Client: The target is the competence type IV pilus minor pilin ComGD from Staphylococcus aureus: MSIFLLLTMTSKGLSNLRVIDDEANIISFITELNYIKSQAIANQGYINVRFYENSDTIKVIENNKIRFLKLKVGKIINVAKVDIIAFDKKGNINKFGSITIDNNNSIYRIIFHIEKGRIRYEKL

The starting nanobody, numbered sequentially along its chain, is: EVQLVESGGGLVQAGGSLRLFCAASGFTISDYDMAWLRQAPGKRREWVALIFSGGKTAYADSVKDRFTISRDNAKNTVSLQMNSLKPEDTAIYFCARSTPDGKVLWGQGTQVTVSS

Consultant: Every structure and binding change here is a computer prediction, with nothing measured.

Client: Would the K56I mutant be preferred over the starting sequence?

Consultant: No, it is predicted to bind far worse. The binder's Lys56, in CDR2, forms a salt bridge with target Glu53 and a hydrogen bond with target Asn78. Isoleucine can do neither, and the mutant finds no reliable docking position, suggesting that this polar link anchors the loop.

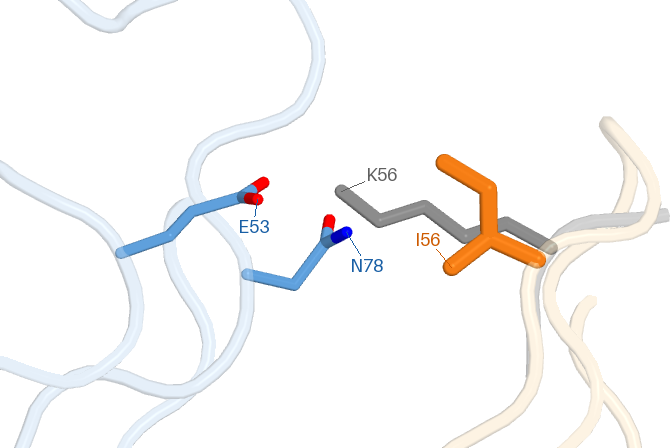
K56I beside target Glu53 and Asn78, with the old side chain gray, the new one orange and target residues blue. Here and below, any dashes link polar atoms that lie close in one sampled model; the discussion ignores those that don't recur across predictions.

Client: Is the nanobody a worse binder after S98I?

Consultant: No, predicted binding is about the same. In CDR3, the binder's Ser98 hydrogen-bonds to target Arg109. Isoleucine instead rests against target Leu124, while binder Asp101 gains a backbone hydrogen bond with target Arg120. The exchanges seem to cancel, so the starting sequence remains the parent.

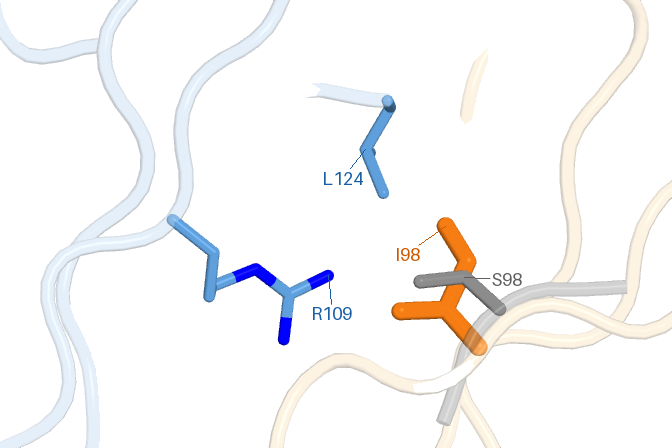
S98I with target Arg109 and Leu124.

Client: Would I29V disrupt binding?

Consultant: No, modelled binding looks undisturbed. Neither side chain at this CDR1 position makes steady contact with the target, which probably explains the indifference. Ile29 stays.

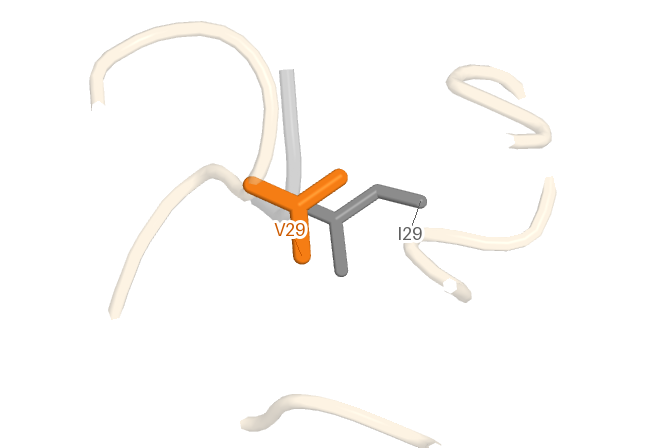
I29V, with no target residue close enough to draw.

Client: Is P100S tolerated without loss of affinity?

Consultant: Yes, with predicted affinity essentially unchanged. Pro100 in CDR3 only grazes target Arg109, Ile111, Arg120 and Glu122. Serine adds a backbone hydrogen bond with Arg120, but binder Ser98 trades its bond to Arg109 for contact with target Leu124. That looks like an even swap, and it is not adopted.

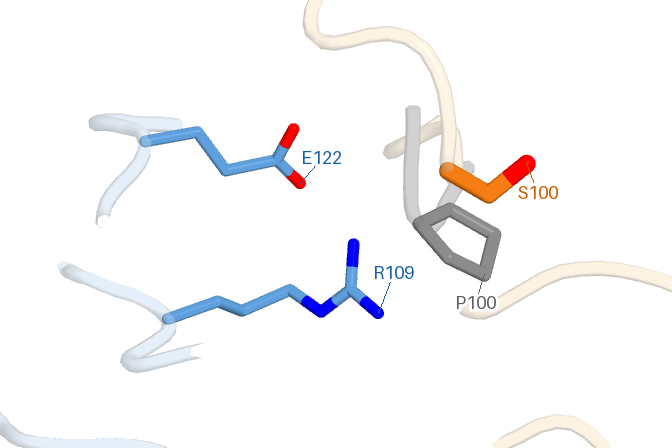
P100S with target Arg109 and Glu122.

Client: Would L50V+F52H+P100R be worth keeping?

Consultant: No, predicted binding falls sharply, and no dependable complex emerges. In the parent sequence, CDR2's Leu50 lies against target Ile107 and Phe52 against target Asn78. The mutations shrink both side chains and put a positive charge near target Arg109 and Arg120. Any of these could hurt, and their effects cannot be separated here.

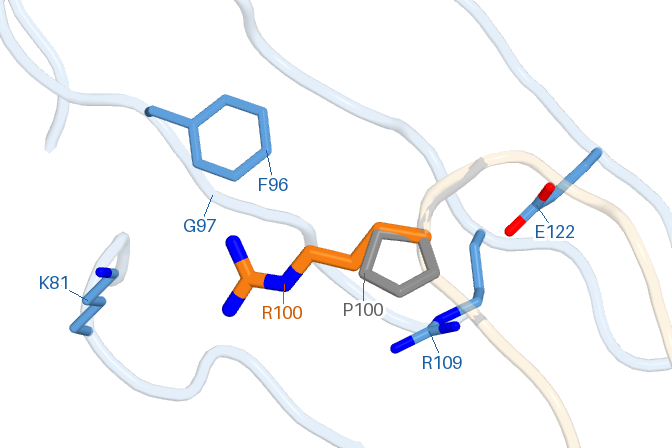
P100R laid onto the parent's pose, with target Lys81, Phe96, Gly97, Arg109 and Glu122.

Client: Would S98V+T99V+P100G engage the target better than the parent sequence?

Consultant: No, the parent is predicted to bind better. Binder Val98 reaches target Leu124, but the hydrogen bonds from Ser98 and the Thr99 backbone to target Arg109 both disappear. Val99 and Gly100 merely brush that arginine. A looser hold on it may be the cost, though no single mutation can be blamed.

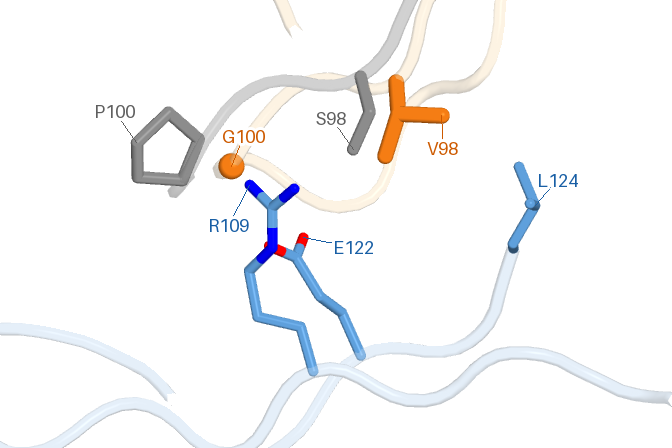
S98V and P100G with target Arg109, Glu122 and Leu124.

Client: Does S98G+D101E+G102R make it a worse binder?

Consultant: Yes, it is expected to bind worse. CDR3 loses Ser98's hydrogen bond to target Arg109 and Gly102's backbone bond to target Glu122. Arg102 might seem a natural partner for that glutamate, but like Glu101 it hardly reaches it. A new contact between framework Trp47 and target Ser106 apparently cannot compensate.

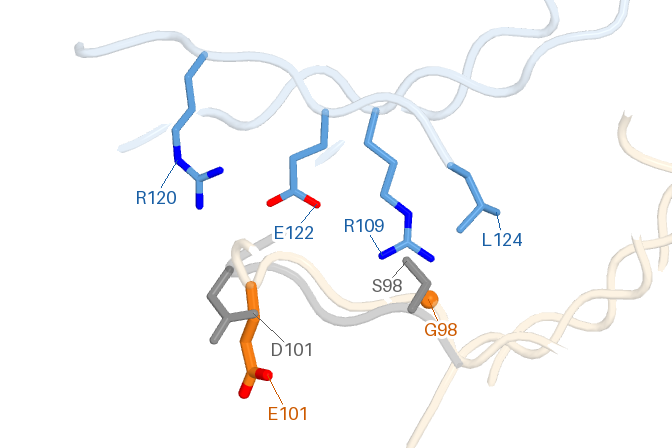
D101E and S98G with target Arg109, Arg120, Glu122 and Leu124.

Client: Would P100E disrupt binding?

Consultant: No, computed binding hardly moves. The glutamate skims target Phe96, Gly97, Ser98, Arg109, Ile111 and Arg120 without forming a salt bridge to either arginine. Sitting near an opposite charge seems insufficient, and the parent sequence stays.

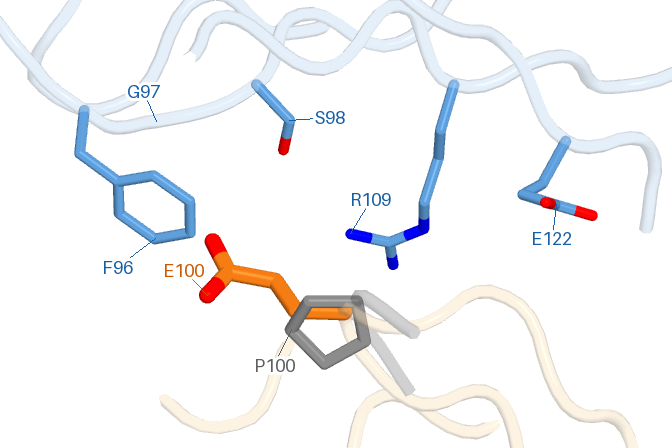
P100E with target Phe96, Gly97, Ser98, Arg109 and Glu122.

Client: Can it take P100L without losing affinity?

Consultant: Yes, and predicted affinity even improves. Where proline made only glancing contacts, leucine settles against target Phe96 and makes a backbone hydrogen bond with target Arg120. Serine made that bond too without benefit, so hydrophobic contact with the aromatic ring is the likelier reason. This mutant becomes the parent sequence.

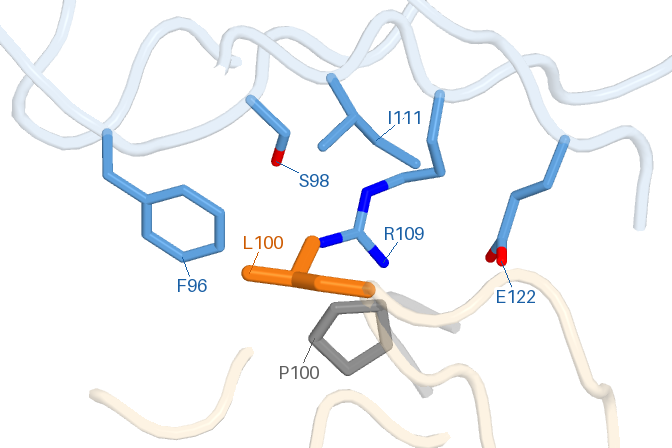
P100L with target Phe96, Ser98, Arg109, Ile111 and Glu122.

Client: If A58W+L100I+G102A were adopted, would it be worth keeping?

Consultant: No, predicted binding declines. In CDR2, Ala58 scarcely meets target Ile77, whereas tryptophan covers Ile77, Asp102 and Ile107 and hydrogen-bonds to Asp102. Binder Ile100 touches target Phe96, Gly97, Arg109 and Ile111 but lacks the Arg120 bond, and binder Ala102 has no steady partner.

The nanobody also shifts. Its Trp47 loses contact with target Ile77 and its bond to Asp102, and its Arg44 loses a bond to target Ser106. Those losses may outweigh the gains.

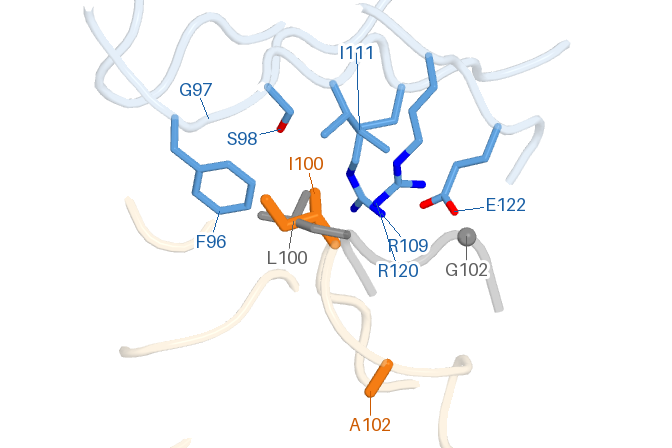
L100I and G102A with target Phe96, Gly97, Ser98, Arg109, Ile111, Arg120 and Glu122.

Client: Would A58W alone be preferred over the parent sequence?

Consultant: No, it is predicted to bind far worse. Trp58 makes the same contacts, the nanobody again shifts, and the same framework interactions go, with Trp47 moving to target Leu124. With this CDR3, the new tryptophan seems to displace Trp47 at considerable cost. The milder decline of the preceding mutant suggests its two CDR3 mutations softened the damage.

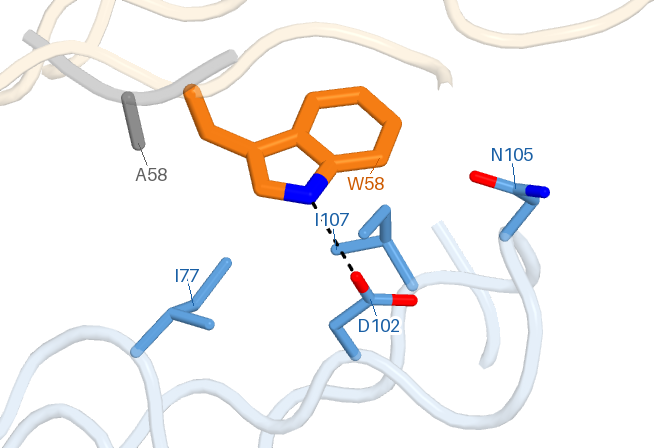
A58W with target Ile77, Asp102, Asn105 and Ile107.

Client: Is it a worse binder after F52Q+A58V+L100Y?

Consultant: Yes, much worse in the prediction, with no trustworthy placement on the target. The mutations remove the Phe52 ring from target Asn78, add bulk near target Ile77, and replace the leucine beside target Phe96 with a larger aromatic. Which matters most is unresolved.

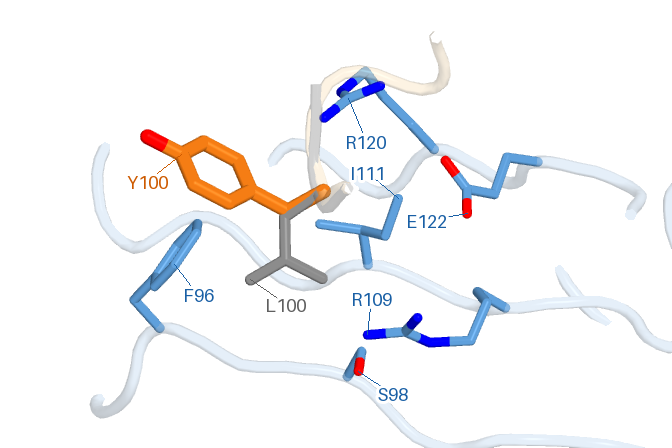
L100Y laid onto the parent's pose, with target Phe96, Ser98, Arg109, Ile111, Arg120 and Glu122.

Client: Would K56S+A58V+G102L disrupt binding?

Consultant: Yes, modelled binding is badly disrupted, and the docking is again uncertain. Serine cannot preserve Lys56's salt bridge with target Glu53, which echoes K56I. Added bulk near target Ile77 and Glu122 could also contribute.

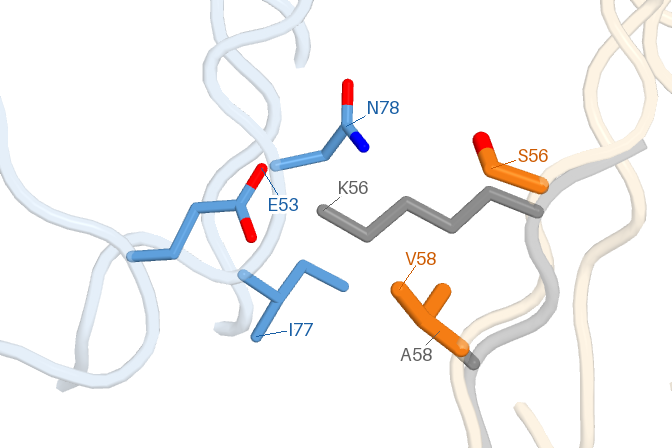
K56S and A58V with target Glu53, Ile77 and Asn78.

Client: Is S98I+L100I+G102A tolerated without loss of affinity?

Consultant: Yes, predicted affinity rises, and this becomes the parent sequence. Binder Ile98 keeps serine's contact with target Leu124 but drops its bond to Arg109. Ile100 lies against target Phe96 and Gly97, exchanging the backbone bond with Arg120 for one with target Ser98. Ala102 presses against target Arg109 and Glu122, where glycine had only a faint contact with the latter.

The nanobody shifts, giving binder Thr99 a backbone bond with Arg109 and bringing Phe52 against target Ile77. Trp47 lets go of target Ile77 and Asp102, and Arg44 of Ser106. A snugger CDR3 plausibly pays for this, but the credit belongs to the combination.

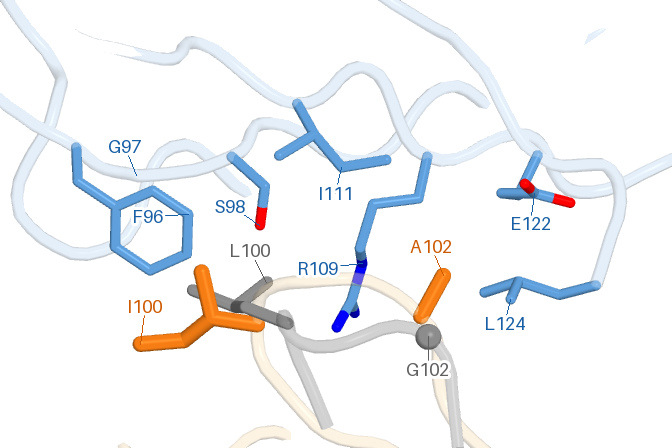
L100I and G102A, with the parent laid onto the mutant's pose, beside target Phe96, Gly97, Ser98, Arg109, Ile111, Glu122 and Leu124.

Client: Would A58W be worth keeping on this parent sequence?

Consultant: Yes, predicted binding improves, and it is carried forward. In place of alanine's slight touch on target Ile77, Trp58 spans Ile77, Asp102, Asn105 and Ile107 and hydrogen-bonds to Asp102. Binder Trp47 moves its hydrogen bond from the backbone of target Asn105 to that of Leu124, and also leans on that leucine. Binder Leu50 loses target Ile107, and Asp101 loses its backbone bond with target Arg120.

This parent has already surrendered the framework interactions that A58W displaced before, so the tryptophan probably now fills a vacancy. A mutation's value can reverse with its background.

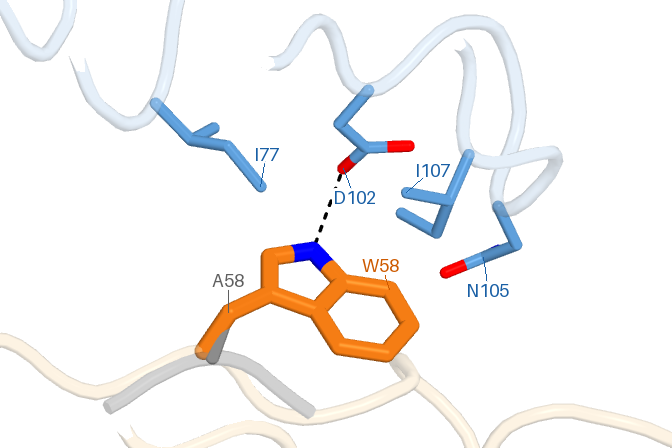
A58W with target Ile77, Asp102, Asn105 and Ile107.

Client: Would the F52H mutant be preferred for engaging the target?

Consultant: No, the parent is predicted to bind far better, and the mutant has no convincing bound arrangement. Phe52 now rests on target Ile77, Asn78 and Thr100. The smaller, more polar histidine probably covers that surface poorly. Both earlier mutants lacking Phe52 also docked unreliably, but this one isolates the position.

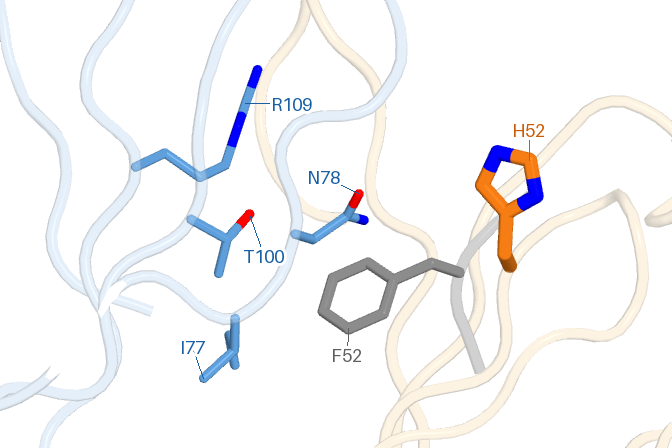
F52H with target Ile77, Asn78, Thr100 and Arg109.

Client: Is the nanobody a worse binder after D101Y?

Consultant: Yes, predicted binding is far worse. Binder Asp101 only skirts target Phe96, Ile111 and Arg120, while tyrosine sits against Phe96. Binder Ile100 gains contact with target Arg109 but loses its backbone bond with target Ser98. Ala102 loses Arg109, and framework Asp61 loses a bond to target Asn105. The ring appears to gain its contact by unsettling others.

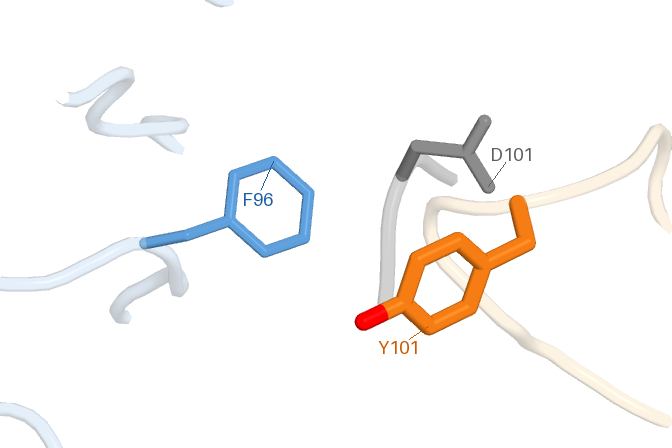
D101Y, with the parent laid onto the mutant's pose, beside target Phe96.

Client: Would I98M disrupt binding?

Consultant: Yes, severely, according to the prediction. Binder Ile98 sits firmly against target Leu124, whereas methionine only brushes Leu124 and Arg109. Ile100 gains target Ile111 but loses its bond with target Ser98, and Ala102 comes away from target Arg109 and Glu122. Isoleucine's branched shape may brace this loop in a way that flexible methionine cannot.

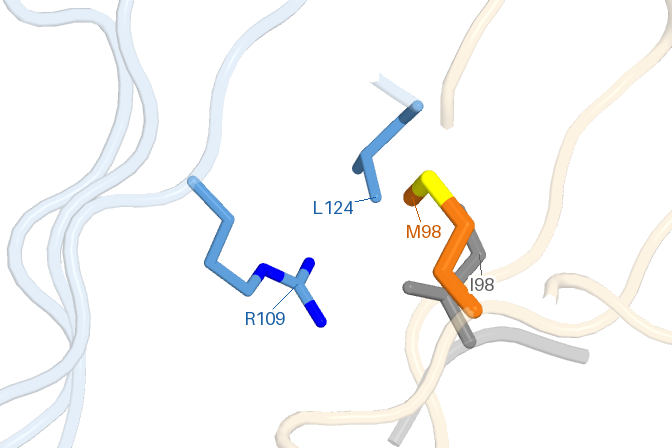
I98M with target Arg109 and Leu124.

Client: Is A102S tolerated without loss of affinity?

Consultant: No, predicted affinity drops. Serine lies against target Arg109 and Glu122 just as alanine does, so the contacts do not explain the loss. Ala102 stays.

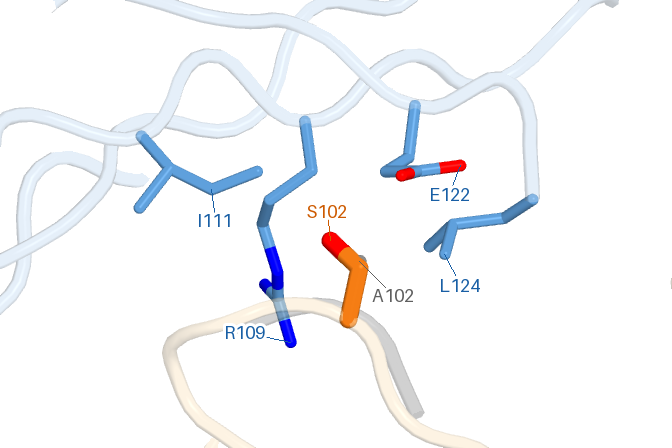
A102S with target Arg109, Ile111, Glu122 and Leu124.

Client: Which sequence is best overall?

Consultant: The one with A58W+S98I+P100I+G102A, predicted to bind far better than the start, with a confidently modelled interface: EVQLVESGGGLVQAGGSLRLFCAASGFTISDYDMAWLRQAPGKRREWVALIFSGGKTWYADSVKDRFTISRDNAKNTVSLQMNSLKPEDTAIYFCARITIDAKVLWGQGTQVTVSS

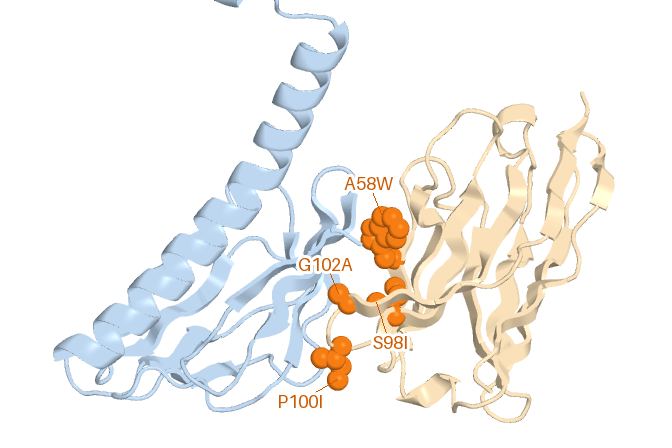
The final complex, with the target pale blue, the binder pale orange and the side chains that differ from the start as orange spheres.

Client: What does this target want from a binder?

Consultant: In CDR2, the predictions favor Lys56 paired with target Glu53, and Phe52 over target Ile77, Asn78 and Thr100. They favor Trp58 across target Ile77, Asp102, Asn105 and Ile107, but only alongside the remodelled CDR3.

In that loop they favor aliphatic side chains: Ile98 against target Leu124, leucine or isoleucine at 100 against target Phe96, and a small Ala102 against target Arg109 and Glu122. Binder Asp33 and the Thr99 backbone also hold Arg109, while framework Trp47 meets target Ile107 and Leu124, and Asp61 bonds to target Asn105.

They disfavor replacing Lys56 or Phe52, and, in the final binder, methionine at 98, tyrosine at 101 or serine at 102. Serine or glutamate at 100 brings no predicted gain, and a bulky addition can cost more than it offers when it displaces existing contacts.